This site asked a binder to satisfy the backbone of an exposed β-strand while covering an adjacent hydrophobic surface ringed with charges. The target was an RCK N-terminal domain-containing protein from Endomicrobiia, possibly just one domain of it.

Target sequence: MKKKQFAIIGLGTFGYNVAVELVKKDIQVLAIDNDSEAVNRISRFVTQALVADATDEKVMEDAGVAYCDSVVISIGGNIETSILSTLIVKELGVKNVIVKSSSRWHSKVVAKLGVDTVVYPEFEMAKNL

The starting minibinder, 63 residues long: QRPKPEIDFSGTPESVERTVKEIAKYFDNDPEVVKELEEIARNYPPSKAQTRLIVVLLIRRAQ

Structure prediction before any mutation:
Amino acid sequence: MKKKQFAIIGLGTFGYNVAVELVKKDIQVLAIDNDSEAVNRISRFVTQALVADATDEKVMEDAGVAYCDSVVISIGGNIETSILSTLIVKELGVKNVIVKSSSRWHSKVVAKLGVDTVVYPEFEMAKNL
Amino acid sequence: QRPKPEIDFSGTPESVERTVKEIAKYFDNDPEVVKELEEIARNYPPSKAQTRLIVVLLIRRAQ
């Protein structure tokens, strides 16, 4: 049976917690963040942790993102970076992509890119209802 | 062409209930999936439940 491998891009609270829970389920996890301290915190828990710019397609390809069964994108603080990283992951051919959005606009854009699930904080969605 | 889930990641019992229903629907209310989701909803505080519900979606969708 083929081992499952998931990439977690962005290691804030959501990404970190998802990565840890995946490891508990015996999933191989590739964790990626541009902050070396975030990577250092998780490196002992996951299969591989990498300090990298998620908007660099060559780096993402070389890291093996294209071969992951699923990718979770949880890049906070910059919607443009999240959107570009989402596009790159989709262009690499990943079939199961989840994006944590930070706003209704962010959600709409990534949905148009064809991501498989959007996760959003209730506060942002409640303001728009 | 299955509906793509949109998950309200709030840490409230109501949002957990919605997440359980949405993920269950994605898997055609498969009784084993429903059982796993409902067990998570019962056994964890809402915010911790939401993370675990997302993990179930990720793992089962990759199968």

Every structure and outcome here came from computation, and none was measured in an assay.

In the starting model, the binder's first strand paired with target Val118 and Tyr120, while its third helix lay across target Phe6, Phe14, Val18, Leu22, Val72 and Ile98. Each round made one substitution in the best design so far, the reference, and the substitution was carried forward only if predicted binding improved.

## Round 1: Ser10Tyr

Binder Ser10, in the loop after the first strand, hydrogen-bonded to target Glu122. Modeling suggested that, upon Ser10Tyr, the binder lost affinity. The tyrosine only grazed target Phe123 and Glu124, and binder Ile7 lost contact with target Val119. The ring probably buried too little surface to repay the missing hydrogen bond.

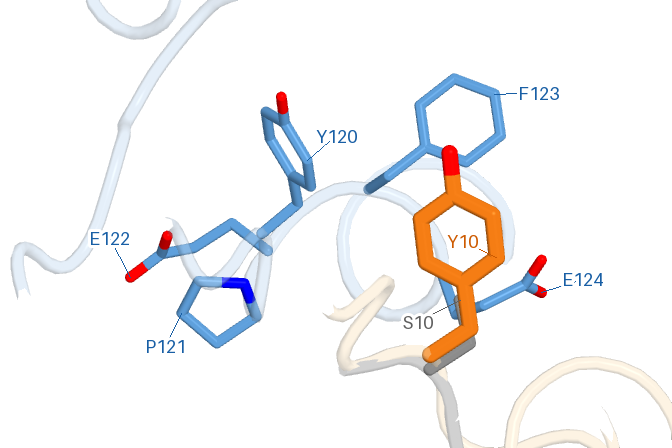
Ser10Tyr near target Glu122, Phe123 and Glu124, with the old side chain gray, the new one orange and target residues blue. Here and below, any dashes link polar atoms that lie close in one sampled model; the text follows the consensus of the predictions, so the two can differ.

## Round 2: Arg52Tyr

On the binder's third helix, Arg52 formed a salt bridge with target Glu21 but also sat near the like charge of target Lys24. The predicted effect of Arg52Tyr was neutral, and the reference stood. Tyrosine still rested against Glu21, so losing the attraction may have been offset by relieving the repulsion.

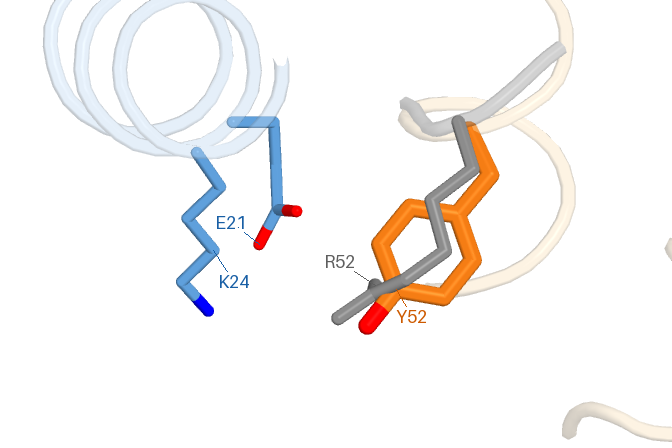
Arg52Tyr beside target Glu21 and Lys24.

## Round 3: Lys4Tyr

Binder Lys4, in the loop before the first strand, lay against target Asp116. Were the binder to take on Lys4Tyr, the model indicated, binding would weaken. Tyrosine reached target Ile98 and Thr117 and made a backbone hydrogen bond with Asp116, but binder Leu58 lost target Val72, and binder Arg61 its hydrogen bond to Thr117. The ring may have gained its contacts at the helix's expense.

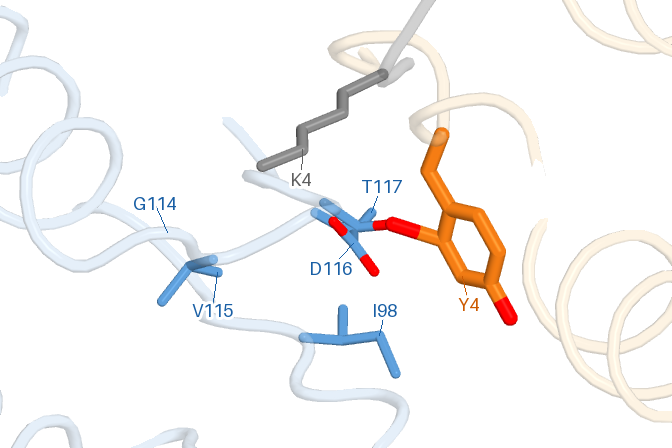
Lys4Tyr with target Ile98, Asp116 and Thr117.

## Round 4: Ile7Arg

Ile7, in the binder's strand, made backbone hydrogen bonds with target Val118 and Tyr120 and leaned on Val119 between them. Here Ile7Arg sharply lowered predicted binding. The variant could not be placed reliably; presumably a long, charged side chain was a poor partner for the valine.

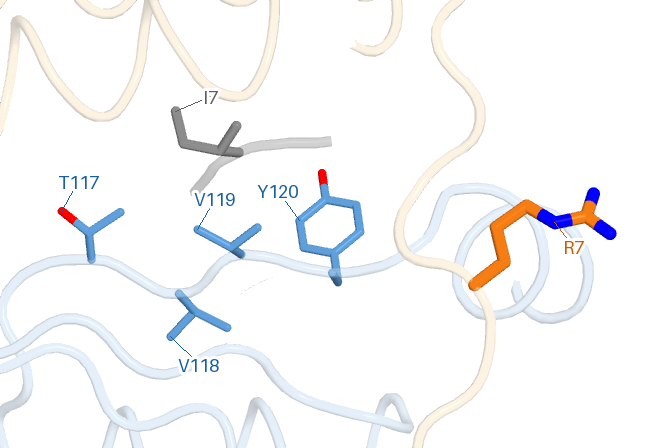
Ile7Arg laid onto the reference pose, along target Thr117 through Tyr120.

## Round 5: Ala62Glu

At the end of the binder's third helix, Ala62 touched target Phe6 and hydrogen-bonded through its backbone to target Lys4. With Ala62Glu in place, the binder was expected to bind worse. Its position was uncertain, though a carboxylate might sit badly between the target's aromatic Phe6 and acidic Asp69.

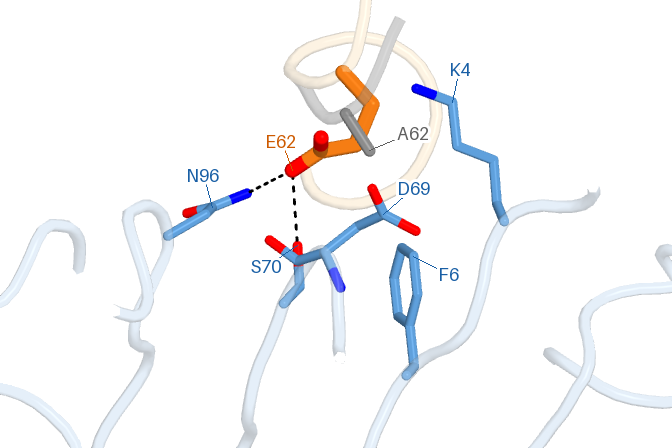
Ala62Glu among target Lys4, Phe6, Asp69 and Asn96.

## Round 6: Val55Arg

Binder Val55, midway along the third helix, sat against target Val18 and Glu21. Modeling suggested that Val55Arg cost a great deal of affinity. No dependable arrangement of the complex emerged. Despite the nearby glutamate, the space was probably too tight and apolar for arginine.

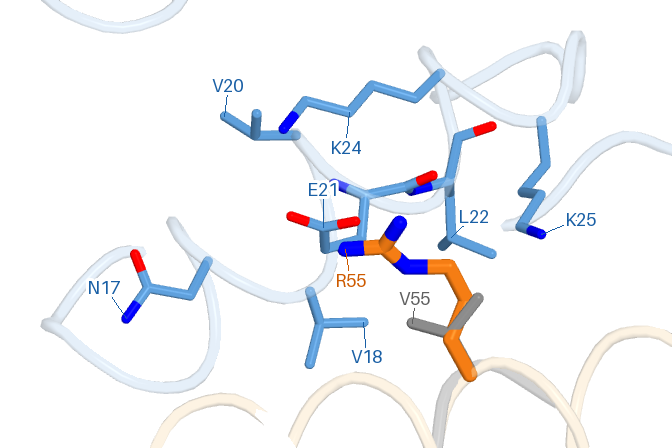
Val55Arg laid onto the reference pose, near target Val18, Glu21 and Leu22.

## Round 7: Leu58Tyr

One helical turn further on, binder Leu58 nestled among target Phe6, Val72 and Ile98. The computed effect of Leu58Tyr was strongly unfavorable. The model gave no trustworthy geometry, but a rigid ring could have crowded this hydrophobic pocket and left its hydroxyl buried without a partner.

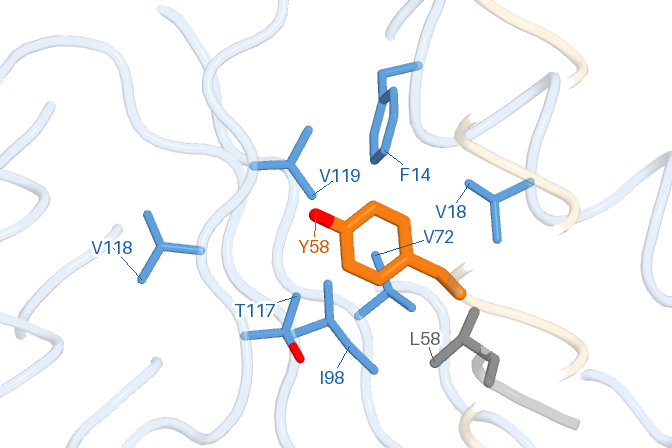
Leu58Tyr with target Phe14, Val18, Val72 and Ile98.

## Round 8: Leu57Gln

Leu57, also on the binder's third helix, rested on target Thr117. Taking on Leu57Gln was predicted to bring a loss of binding. Yet glutamine hydrogen-bonded to Thr117, and binder Arg61 gained a salt bridge with target Asp116, while binder Ile7 shifted from target Val119 to Thr117. The new polar contacts perhaps failed to repay the cost of stripping water from the amide.

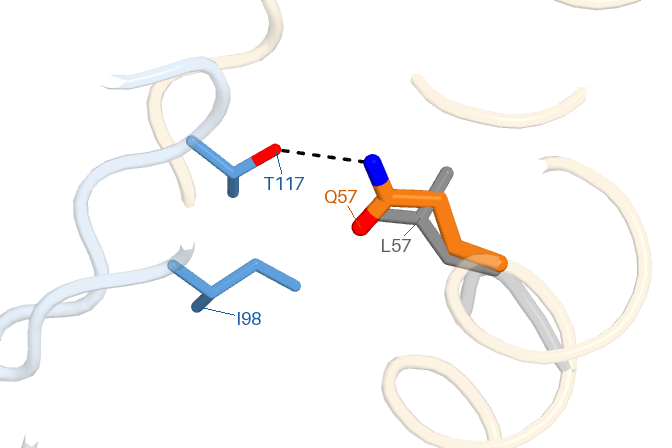
Leu57Gln beside target Ile98 and Thr117.

## Round 9: Leu58Trp

Leu58Trp enlarged the binder leucine that occupied the pocket of target Phe6, Val72 and Ile98. Here the substitution lowered modeled binding severely. The binding mode was left unresolved. As with tyrosine, the simplest inference was that an aromatic ring exceeded the room available.

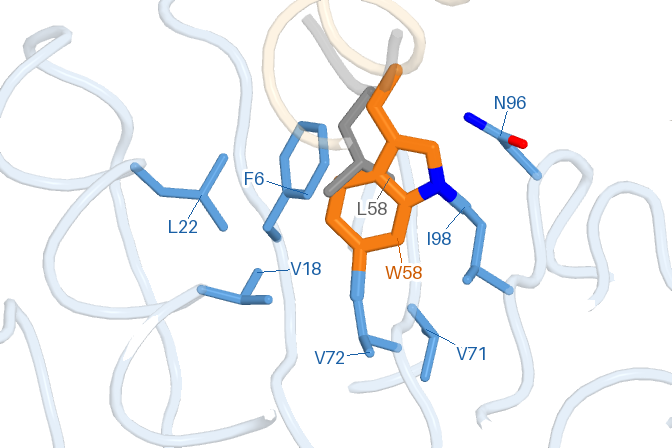
Leu58Trp among target Phe6, Leu22, Val72 and Ile98.

## Round 10: Ser10Lys

Ser10Lys put a positive charge where the binder's loop serine had hydrogen-bonded to target Glu122. With lysine in place, the binder plausibly bound worse, according to the prediction. It lay against Glu122 with neither a hydrogen bond nor a salt bridge, suggesting that serine's short reach mattered more than an opposite charge.

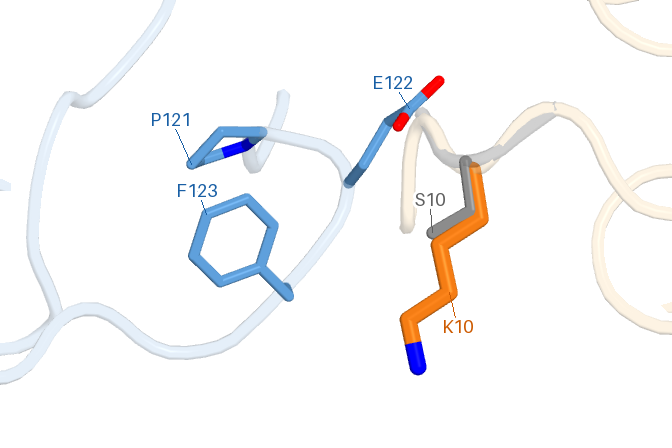
Ser10Lys near target Pro121, Glu122 and Phe123.

## Round 11: Glu36Asp

Glu36, on the binder's second helix, just brushed target Lys25. Modeling suggested that affinity fell upon Glu36Asp. The shorter aspartate kept no consistent contact with the target. So marginal a contact hardly explained the result, although aspartate's lower helix propensity may have contributed.

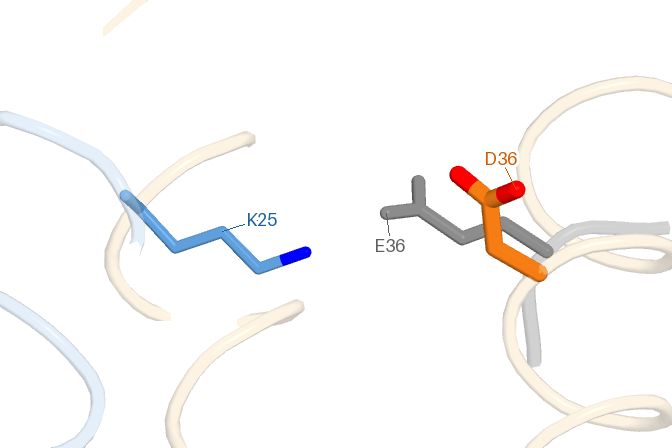
Glu36Asp and target Lys25.

## Round 12: Arg61Ile

Binder Arg61, late in the third helix, hydrogen-bonded to target Asn96, Thr117 and the backbone of Asp116. The predicted effect of Arg61Ile was unfavorable. The variant's contacts could not be read with confidence, but an isoleucine side chain can supply none of those bonds, which likely accounted for the loss.

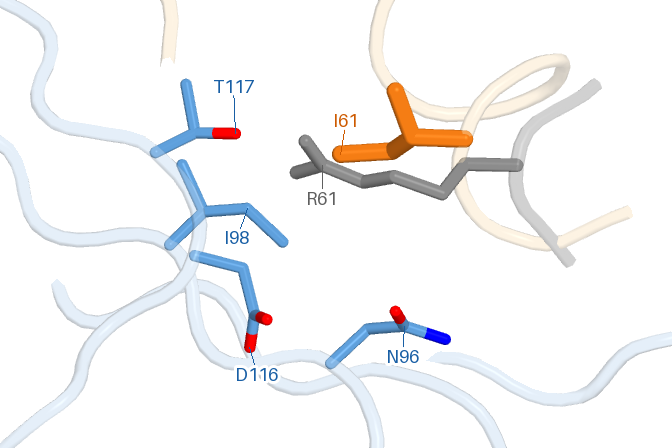
Arg61Ile with target Asn96, Asp116 and Thr117.

## Round 13: Val55Lys

Val55Lys replaced the binder's helical valine that touched target Val18 and Glu21. Were the binder to adopt it, the expected result would be a large loss of binding. The model settled on no convincing placement. Lysine and arginine together suggested that this spot could not accommodate a long, positive side chain.

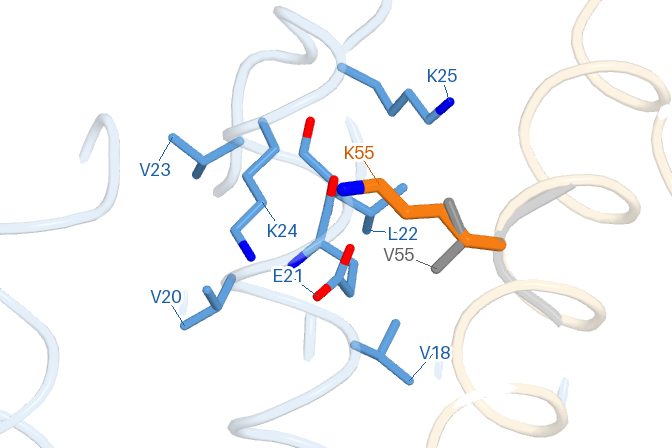
Val55Lys laid onto the reference pose, near target Val18, Glu21 and Leu22.

## Round 14: Ile7Tyr

Ile7Tyr put an aromatic ring on the binder's strand, where isoleucine had met target Val119. Here the change lowered computed binding. The backbone pairing survived, but tyrosine leaned on target Thr117 instead, and binder Ile54 lost target Phe14. The disturbed hydrophobic packing apparently outweighed a new salt bridge between binder Arg61 and target Asp116.

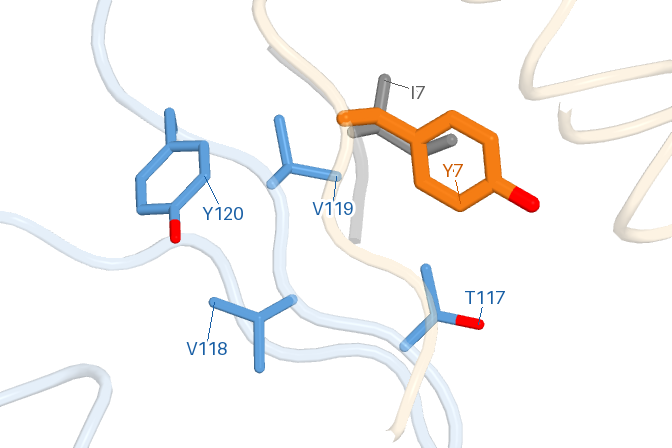
Ile7Tyr along target Thr117 through Tyr120.

## Round 15: Ala62Val

Ala62Val added bulk at the end of the binder's third helix, where alanine contacted target Lys4 and Phe6. With valine in place, the binder was predicted to bind about as well, so the reference kept alanine. Valine preserved those contacts and also reached target Asp69 and Asn96. There seemed to be room here, but little reward for apolar contact with polar neighbors.

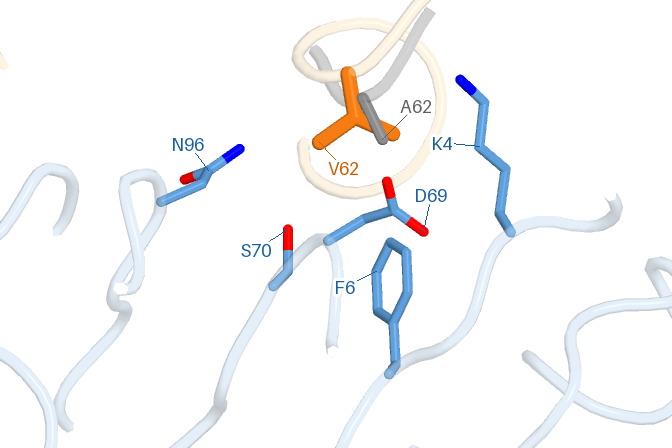
Ala62Val among target Lys4, Phe6, Asp69 and Asn96.

## Round 16: Ile7Asn

Ile7Asn gave the binder's strand a small amide in place of the isoleucine against target Val119. Modeling suggested that the binder lost affinity. Its pose was doubtful, but asparagine is polar and a poor strand former, consistent with this position preferring a branched aliphatic residue.

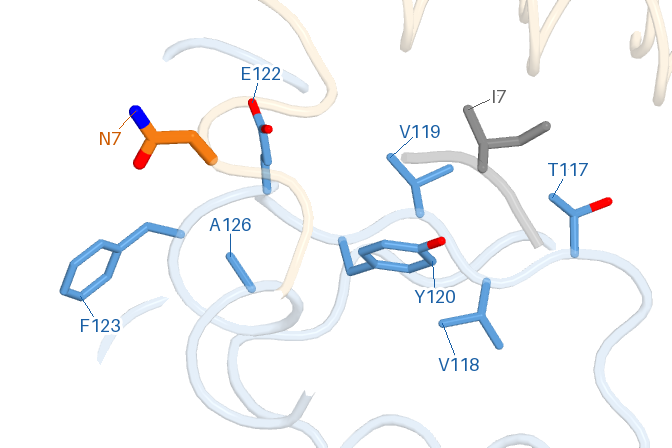
Ile7Asn laid onto the reference pose, near target Val118, Val119 and Tyr120.

## Round 17: Lys4Leu

Lys4Leu removed the charge from the binder loop residue that lay against target Asp116. The computed effect was strongly unfavorable. No reliable complex was available to explain the size of the drop. Since tyrosine had also fared worse, a flexible, positive side chain may have suited the aspartate's surroundings, even without a salt bridge.

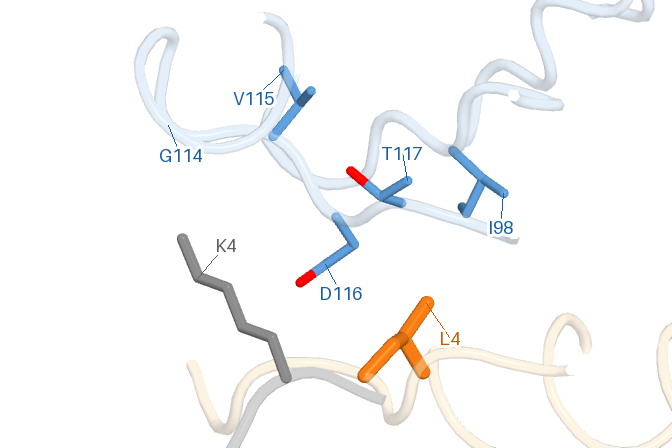
Lys4Leu with target Ile98, Asp116 and Thr117.

## Round 18: Pro5Leu

Pro5, at the start of the binder's strand, made a backbone hydrogen bond with target Val118. Were the binder to take on Pro5Leu, the model indicated, binding would improve greatly, and this variant became the reference.

Leucine kept the bond to Val118, added a backbone hydrogen bond with target Asp116 and packed against target Thr117. Binder Lys4 now also paired with the Asp116 backbone, and binder Pro3 settled onto target Ala111 and Val118. Proline lacks an amide hydrogen, so replacing it probably let the strand pairing extend, with the side chain adding apolar cover. Those gains appeared to outweigh the lost packing of binder Val55 on target Val18 and of binder Arg61 on Asp116.

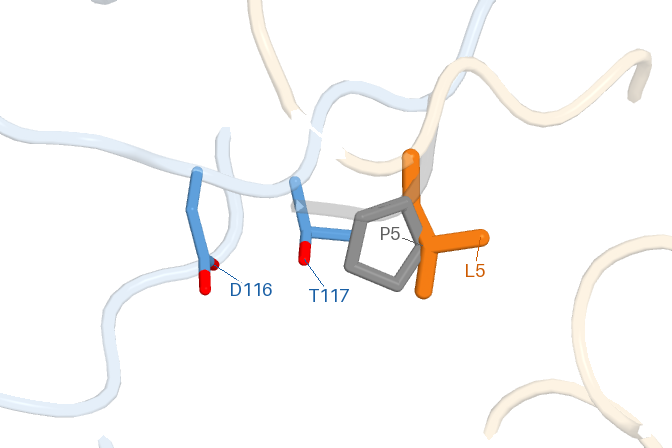
Pro5Leu beside target Asp116 and Thr117.

## Round 19: Arg52Leu

In the new reference, the binder's helical Arg52 still bridged to target Glu21 close to target Lys24. Here Arg52Leu raised predicted binding and was kept. Leucine lay against Glu21 without the salt bridge or arginine's repulsion from Lys24, although binder Lys48 now approached that lysine. Tyrosine had removed the same charge without benefit in the earlier reference, so leucine's shape or helix propensity may have made the difference.

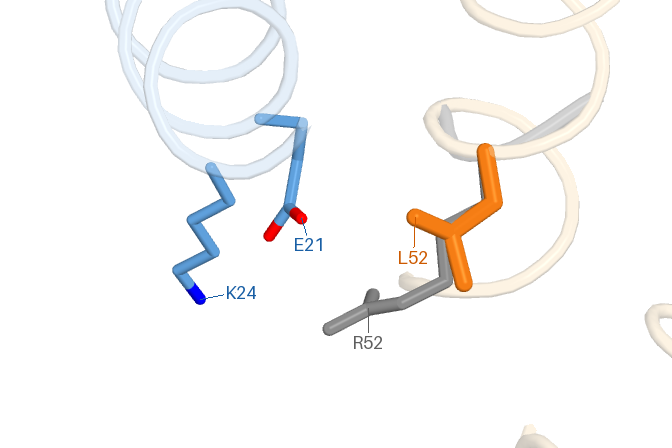
Arg52Leu beside target Glu21 and Lys24.

## The resulting design

The best design carried Pro5Leu+Arg52Leu and was predicted to bind far better than the starting one, with a confidently modeled interface.

Its sequence: QRPKLEIDFSGTPESVERTVKEIAKYFDNDPEVVKELEEIARNYPPSKAQTLLIVVLLIRRAQ

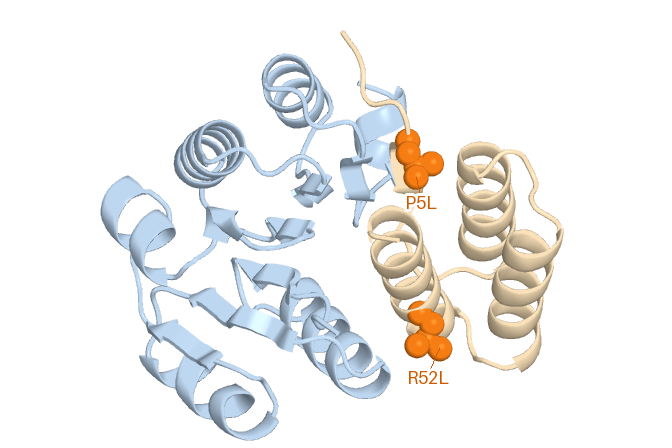
The whole final complex, with the target pale blue, the binder pale orange and the Pro5Leu+Arg52Leu side chains as orange spheres.

## What this target wanted

The predictions favored a binder strand paired with the target backbone from Asp116 to Tyr120. On the binder, that meant leucine with its backbone NH at position 5 and isoleucine at 7 against target Val119, flanked by lysine at 4 and serine at 10. Binder Phe9 covered target Phe14 and Val119 but was never varied.

Along the binder's third helix, the models preferred compact aliphatic residues, valine at 55 and leucine at 52, 57 and 58, with arginine at 61 serving target Asp116 and Thr117. Position 62 accepted alanine or valine but disfavored glutamate.

The changes most to avoid, by these predictions, were long positive side chains at binder positions 7 and 55, aromatic rings at 58 and leucine at 4. An opposite charge nearby did not by itself make a charged residue the favored choice.